Target, arsenate reductase (glutaredoxin) from Flavobacteriales, possibly a single domain: MITVYHNPRCRKSREALAHLDEKGAQYNVRLYMNGEQSMTAAELEEVLEALDMDALELVRTNEALWKEQYKHLELDEQEIVLAMIEHPRLMERPIIVKGNKAVVARPADAMDAIL

Starting design, a 94-residue minibinder: RREELRRARPETPEELARAVDLFLDVLDEAFPEDSEDAYPLVVRVDETIQGAMRIIQALARGAPEEERAALREEYRRLRAELREQLAEYDRLRQ

Folding the sequences together gives this model.
Amino acid sequence: MITVYHNPRCRKSREALAHLDEKGAQYNVRLYMNGEQSMTAAELEEVLEALDMDALELVRTNEALWKEQYKHLELDEQEIVLAMIEHPRLMERPIIVKGNKAVVARPADAMDAIL
Amino acid sequence: RREELRRARPETPEELARAVDLFLDVLDEAFPEDSEDAYPLVVRVDETIQGAMRIIQALARGAPEEERAALREEYRRLRAELREQLAEYDRLRQ
């Protein structure tokens, strides 16, 4: 089962879906930008494990929000996870998950390594 | 810019992708990426875009002849729905 963590307003996220469609793959779309659909810490920690990433590696550190409010803090792993849950725009996207493996699909064909 | 979108008749995957980018840029002008107010519209727009893109890609790759008329009809319906969603956006941002 393939799950795509999808941000509809992100071109790379839409390109990832198009790539899967071109391959004829079936997948589930996980939306997470709305407060009612927010990831839990446990869910994001499972995704990070599948990505083989520390939390900071998934953060979009060029975001003004990160630079203004977080960059100068000494945050532990849990605090960074909670920052991304509170502010989903901080999370790099799209994330493609298949079983216990995951990838950030930038570019879209990076997902081919786990398909 | 909204008028450009309203008049657009994209006929290739590349033309649709450009129109989609423009539409989402217009949406971003009024609503932050994580806006709760715009979220229901964003979800419906995304679903419509995905459907339209699948159809126009299928037509571009040579869908079987017996399927093409139905695909074109559904594509036009989805394109019209995107225009209606643009009008809904105009009402929402007021």

The site combines a basic patch of the target (Arg9, Arg11 and Arg14, around Pro8), a stretch from Leu31 to Gln37, and a helix face bearing Leu17, Asp21 and Glu22. The binder meets it with helices 2 and 3 and the loop between them. All structures and effects on binding are computational predictions, not measurements. Each design makes one replacement in the parent, the best binder so far.

Replacing glutamine 50 with phenylalanine, in helix 3, ranks worse than the starting design. The ring keeps glutamine's contact with target Leu17 and adds target Arg14, but binder Arg54 stops resting against target Asp21. The bulkier side chain may unsettle its neighbour one turn along the helix.

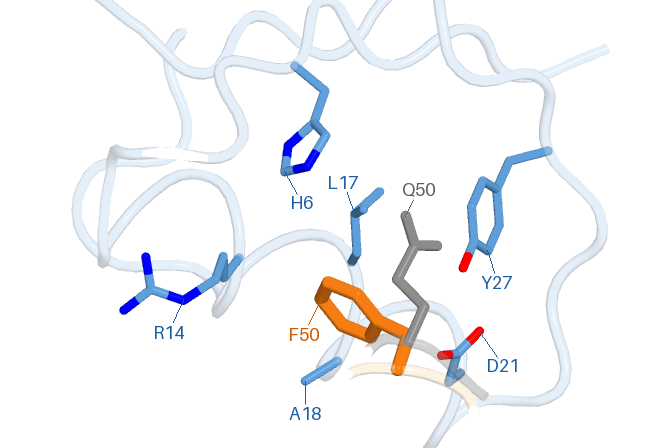
Glutamine 50 to phenylalanine near target Arg14, Leu17 and Asp21, with the old side chain gray, the new one orange and target residues blue. The close-ups each come from a single predicted structure, whose polar contacts are dashed; only those that persist from model to model count as bonds in the text.

Valine 20 to glutamine, in helix 2, scores level with the parent and is not kept. Both side chains lie against target Arg14, and the amide finds no new partner.

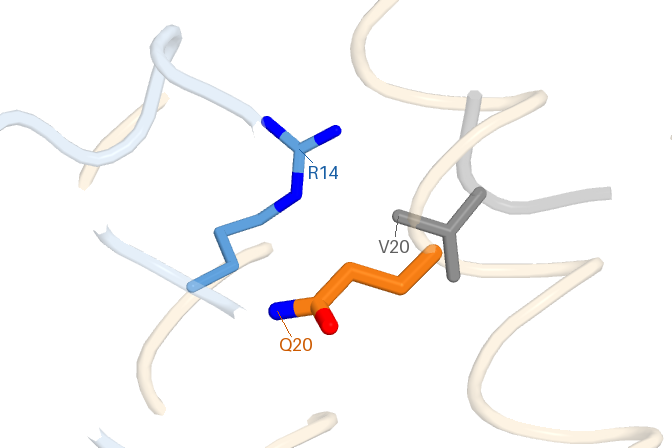
Valine 20 to glutamine, beside target Arg14.

In the connecting loop, glutamate 36 to leucine is predicted to impair binding. Glutamate hydrogen-bonds to target Asn34 and the backbone of target Gly35, whereas leucine only leans on Asn34. Binder Val42 also loses contact with target Pro8. Hydrophobic contact seems a poor substitute for hydrogen bonds at this polar spot.

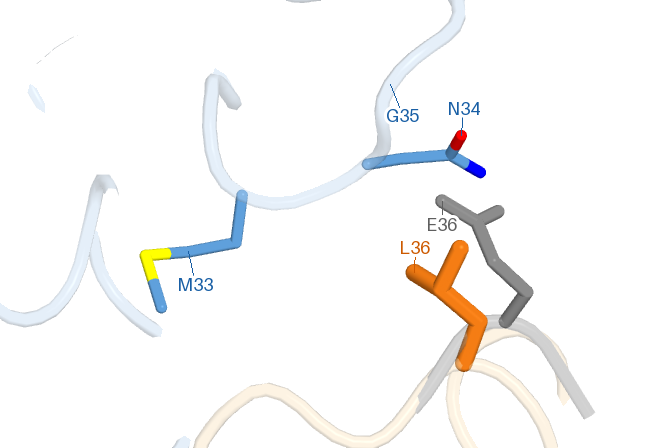
Glutamate 36 to leucine, with target Met33, Asn34 and Gly35.

Leucine 24 to phenylalanine, in helix 2, ranks better and becomes the parent. Leucine only grazes target Pro8, Arg9 and Arg14, while phenylalanine settles against all three. Its broad, flat ring probably fills spare room, and aromatic faces pair well with proline and arginine. Elsewhere, binder Asp21 and Tyr39 gain packing with target Arg11 and Gln37, respectively. Target Asp21 loses its packing with binder Arg54 but gains a hydrogen bond from binder Arg61 to its backbone.

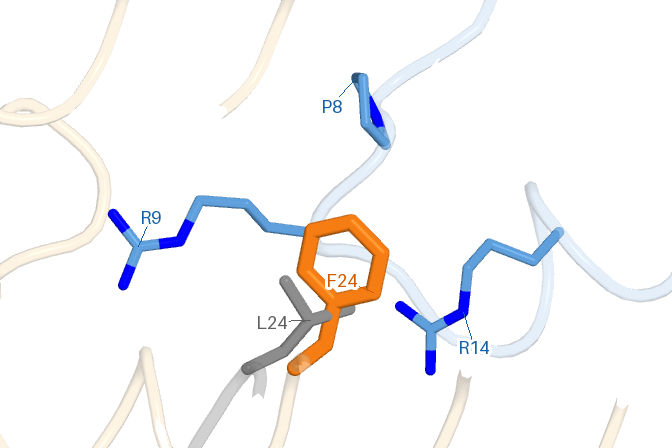
Leucine 24 to phenylalanine, with target Pro8, Arg9 and Arg14.

With tyrosine 39 to aspartate, in helix 3, the design scores far below the parent. Tyrosine covers target Asn34 and Gln37 and hydrogen-bonds to the latter. Aspartate holds no lasting contact, and binder Glu36 loses its hydrogen bond to target Asn34. The short side chain apparently cannot span the gap that the ring occupies.

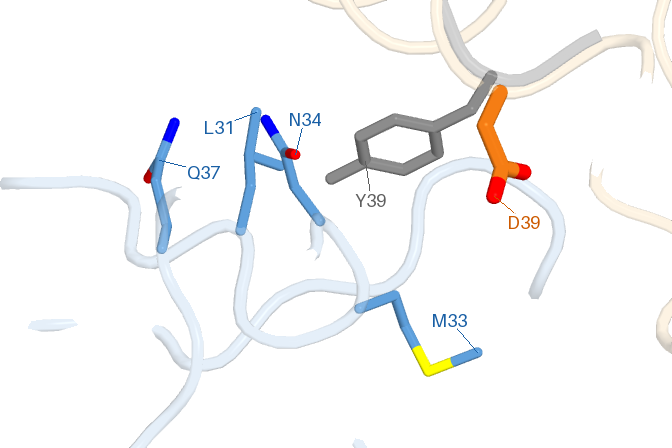
Tyrosine 39 to aspartate, with target Leu31, Met33, Asn34 and Gln37.

Changing aspartate 34 to tyrosine, in the loop, makes the design less likely to bind, by the model. In this parent, aspartate forms a salt bridge with target Arg89; tyrosine merely brushes target Arg9 and Met33. Binder Tyr39 also loses its packing against target Gln37. Removing a negative charge beside a basic surface is the likely cost.

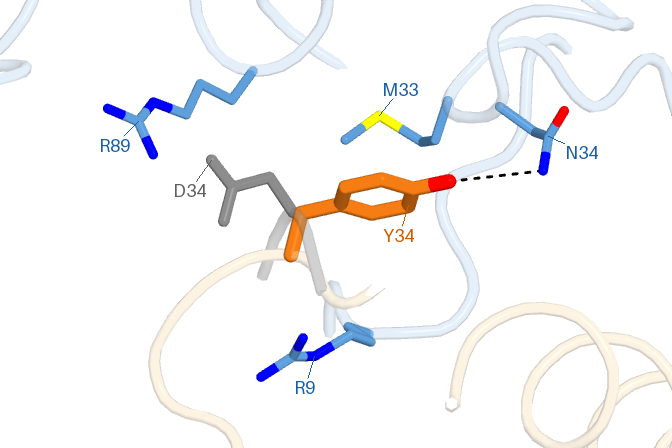
Aspartate 34 to tyrosine, with target Arg9, Met33, Asn34 and Arg89.

Methionine 53 to histidine, in helix 3, leaves the ranking essentially unchanged, and methionine stays. Histidine makes only faint contact with target Asp21, against which methionine rests, so that packing seems to matter little in this parent.

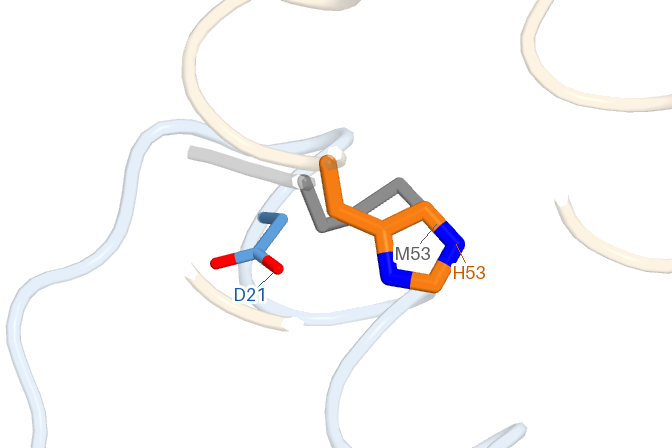
Methionine 53 to histidine, beside target Asp21.

One turn further along, glutamine 57 to arginine ranks about even with the parent and is not carried forward. Glutamine skims target Ala18, Asp21 and Glu22, while arginine lies against Ala18 and forms a salt bridge with Asp21. Binder Val20 and Glu36 gain packing with target Arg14 and Asn34, respectively, but binder Arg61 loses its hydrogen bond to target Asp21. The gains and the loss may cancel.

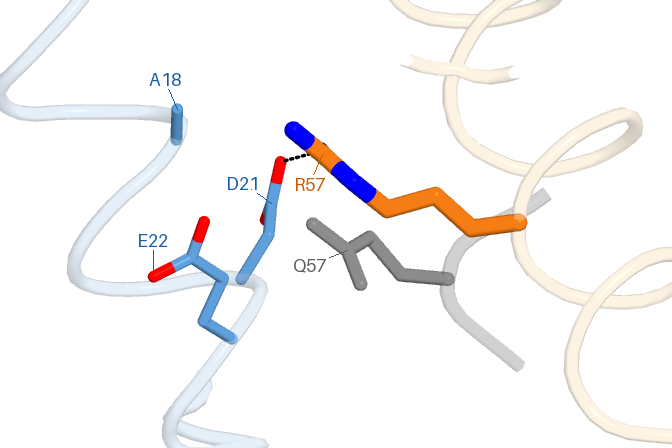
Glutamine 57 to arginine, with target Ala18, Asp21 and Glu22.

Glutamine 57 to histidine is predicted to improve binding, and it joins Phe24 in the new parent. The imidazole sits against target Asp21 and Glu22, which glutamine hardly reaches, and binder Gln50 gains contact with target Val29. A compact polar ring may suit this acidic pair while leaving the hydrogen bond from binder Arg61 undisturbed.

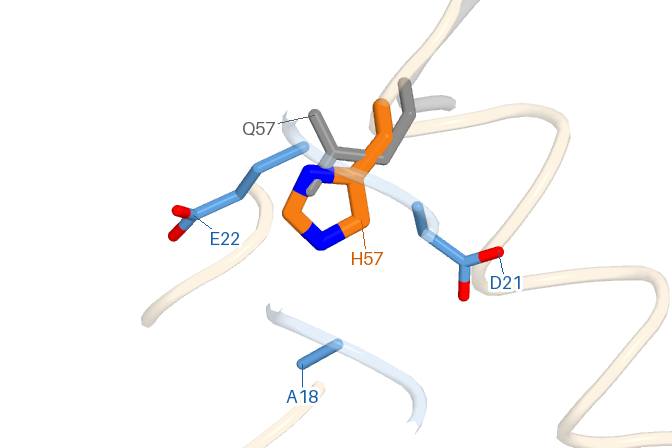
Glutamine 57 to histidine, with target Ala18, Asp21 and Glu22.

Glycine 51 to alanine, in helix 3, ranks far worse. Neither residue has a stable contact with the target. Binder Gln50 loses target Val29, while binder Arg54 gains a salt bridge to target Asp21 and a hydrogen bond to target Tyr27. These shifts do not explain so large a drop; the added methyl group may crowd the binder's own fold.

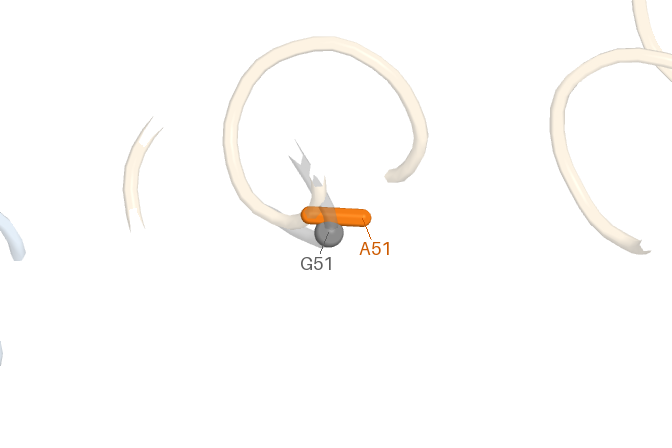
Glycine 51 to alanine, with no target residue near enough to draw.

In helix 4, glutamate 66 to alanine has no clear predicted effect, and the parent stands. Neither side chain engages the target.

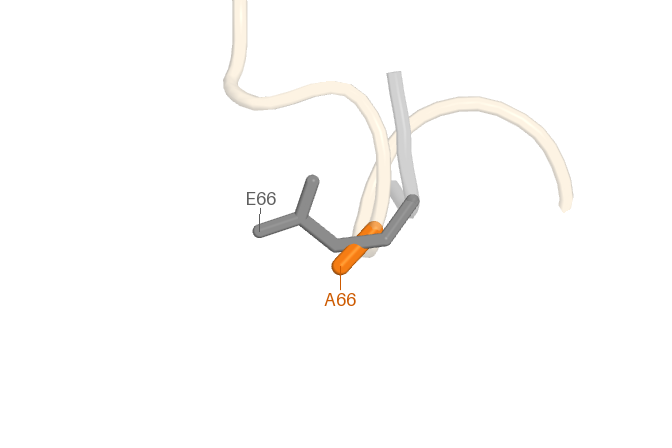
Glutamate 66 to alanine, with no target residue close enough to show.

Methionine 53 to histidine, now in the parent carrying His57, scores below that parent. Both side chains only graze target Ala18 and Asp21, and binder Gln50 loses target Val29, so the contacts explain little. Since the same replacement is neutral alongside Gln57, two histidines one turn apart may interfere with each other.

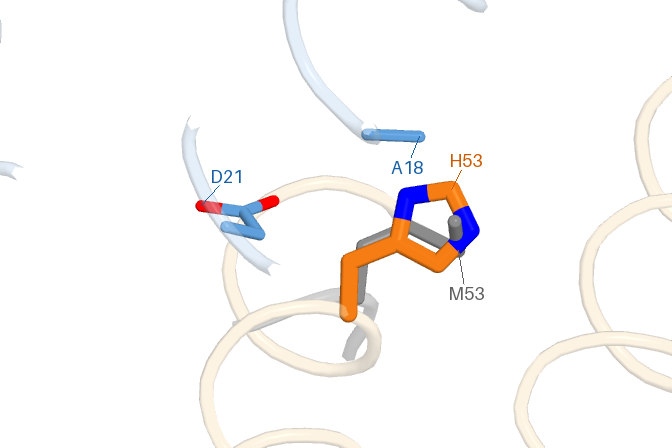
Methionine 53 to histidine, with target Ala18 and Asp21.

Aspartate 28 to serine, in helix 2, ranks on a par with the parent, which is retained. A hydrogen bond to target Arg9 replaces the salt bridge and appears to serve about as well. Binder Gln50 loses target Val29 here too, which suggests that this loss alone does not account for the poorer ranking of other designs.

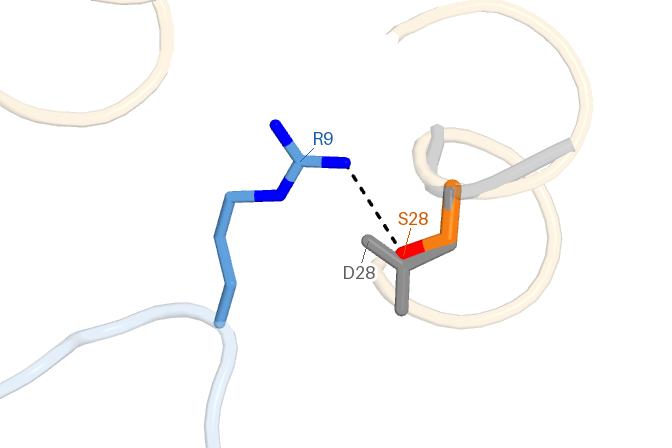
Aspartate 28 to serine, beside target Arg9.

Histidine 57 to leucine gives a design that the model finds less likely to bind. Leucine keeps the contact with target Asp21 but not Glu22. Binder Arg54 gains polar bonds to target Asp21 and Tyr27, and binder Gln50 parts from target Val29. Of the residues tried at position 57, only histidine packs against both acidic residues, which may underlie its advantage.

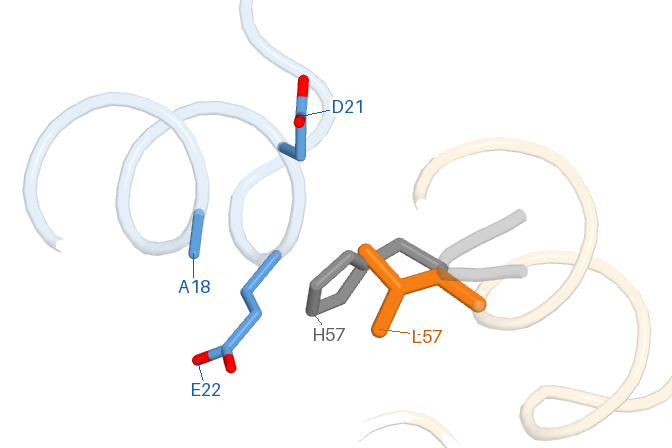
Histidine 57 to leucine, with target Ala18, Asp21 and Glu22.

Aspartate 25 to glutamate, in helix 2, scores much like the parent and is not adopted. The charge is conserved, and neither length of side chain makes a persistent contact with the target.

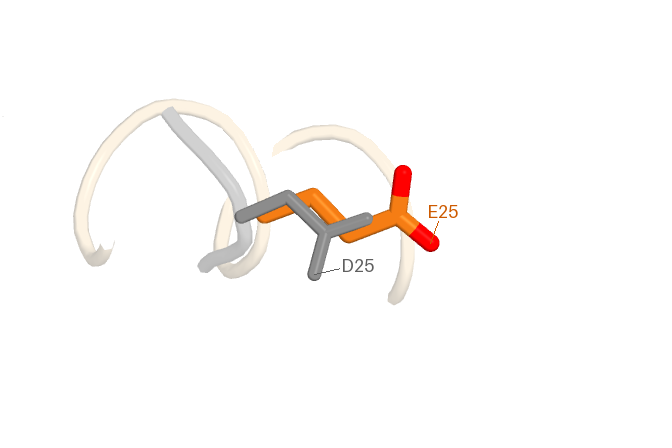
Aspartate 25 to glutamate, with no target residue within drawing range.

Changing binder aspartate 21 to valine, also in helix 2, is predicted to impair binding. Aspartate lies against target Arg11 and forms a salt bridge with target Arg14, whereas valine only brushes Arg11. Binder Glu33 and Gln50 also lose their packing with target Met33 and Val29, respectively. The arginine pair probably prefers an acidic partner.

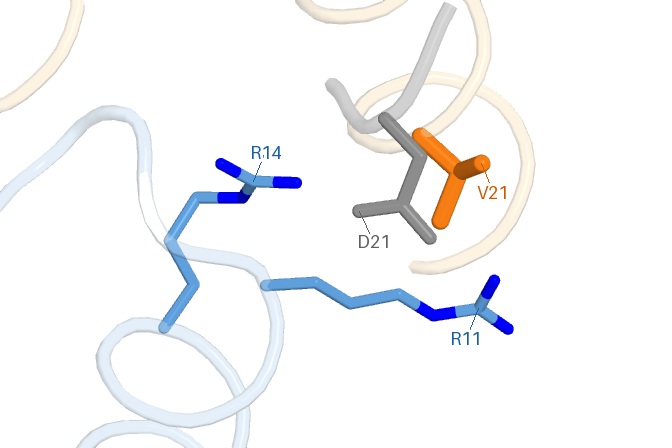
Binder aspartate 21 to valine, with target Arg11 and Arg14.

The best design overall carries leucine 24 to phenylalanine and glutamine 57 to histidine. It ranks far better than the starting design, and its interface is predicted with confidence.

Final design: RREELRRARPETPEELARAVDLFFDVLDEAFPEDSEDAYPLVVRVDETIQGAMRIIHALARGAPEEERAALREEYRRLRAELREQLAEYDRLRQ

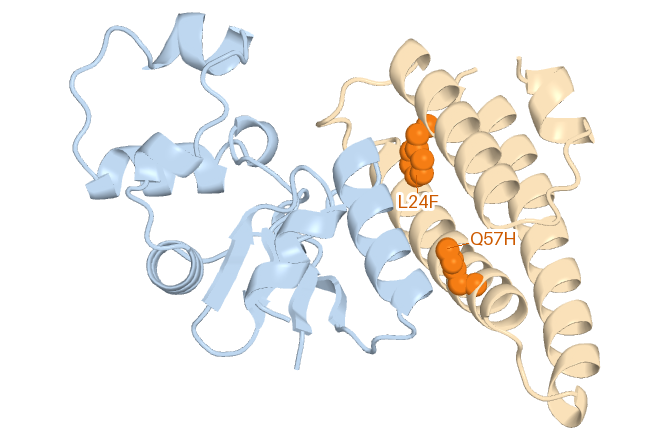
The final complex, with the target pale blue, the binder pale orange, and binder side chains Phe24 and His57 as orange spheres.

The predictions favor a binder that surrounds the target's basic patch with acidic groups and sets an aromatic ring, Phe24, against target Pro8, Arg9 and Arg14. Binder Asp21 pairs with target Arg14, and binder Glu33 with target Arg93 and Asn7. Target Arg9 is held by the backbone of binder residues 31 to 33, by binder Leu27 and Val42, and by a polar side chain at position 28, where aspartate and serine fare alike. Facing target Asn34 and Gln37, the model prefers side chains with both reach and hydrogen-bonding ability, as in binder Glu36 and especially Tyr39. Along helix 3, binder Val43, Asp46 and Gln50 meet target Leu31, His6 and Leu17, respectively, and a polar ring at position 57, backed by binder Arg61, suits target Asp21 and Glu22.

The predictions disfavor trading the acidic residues at binder positions 21, 34 and 36 for hydrophobic or aromatic ones, shortening Tyr39 to aspartate, and placing phenylalanine at 50, leucine at 57, or histidine at 53 alongside His57. They also strongly favor glycine over alanine at binder position 51, even though it makes no lasting contact with the target.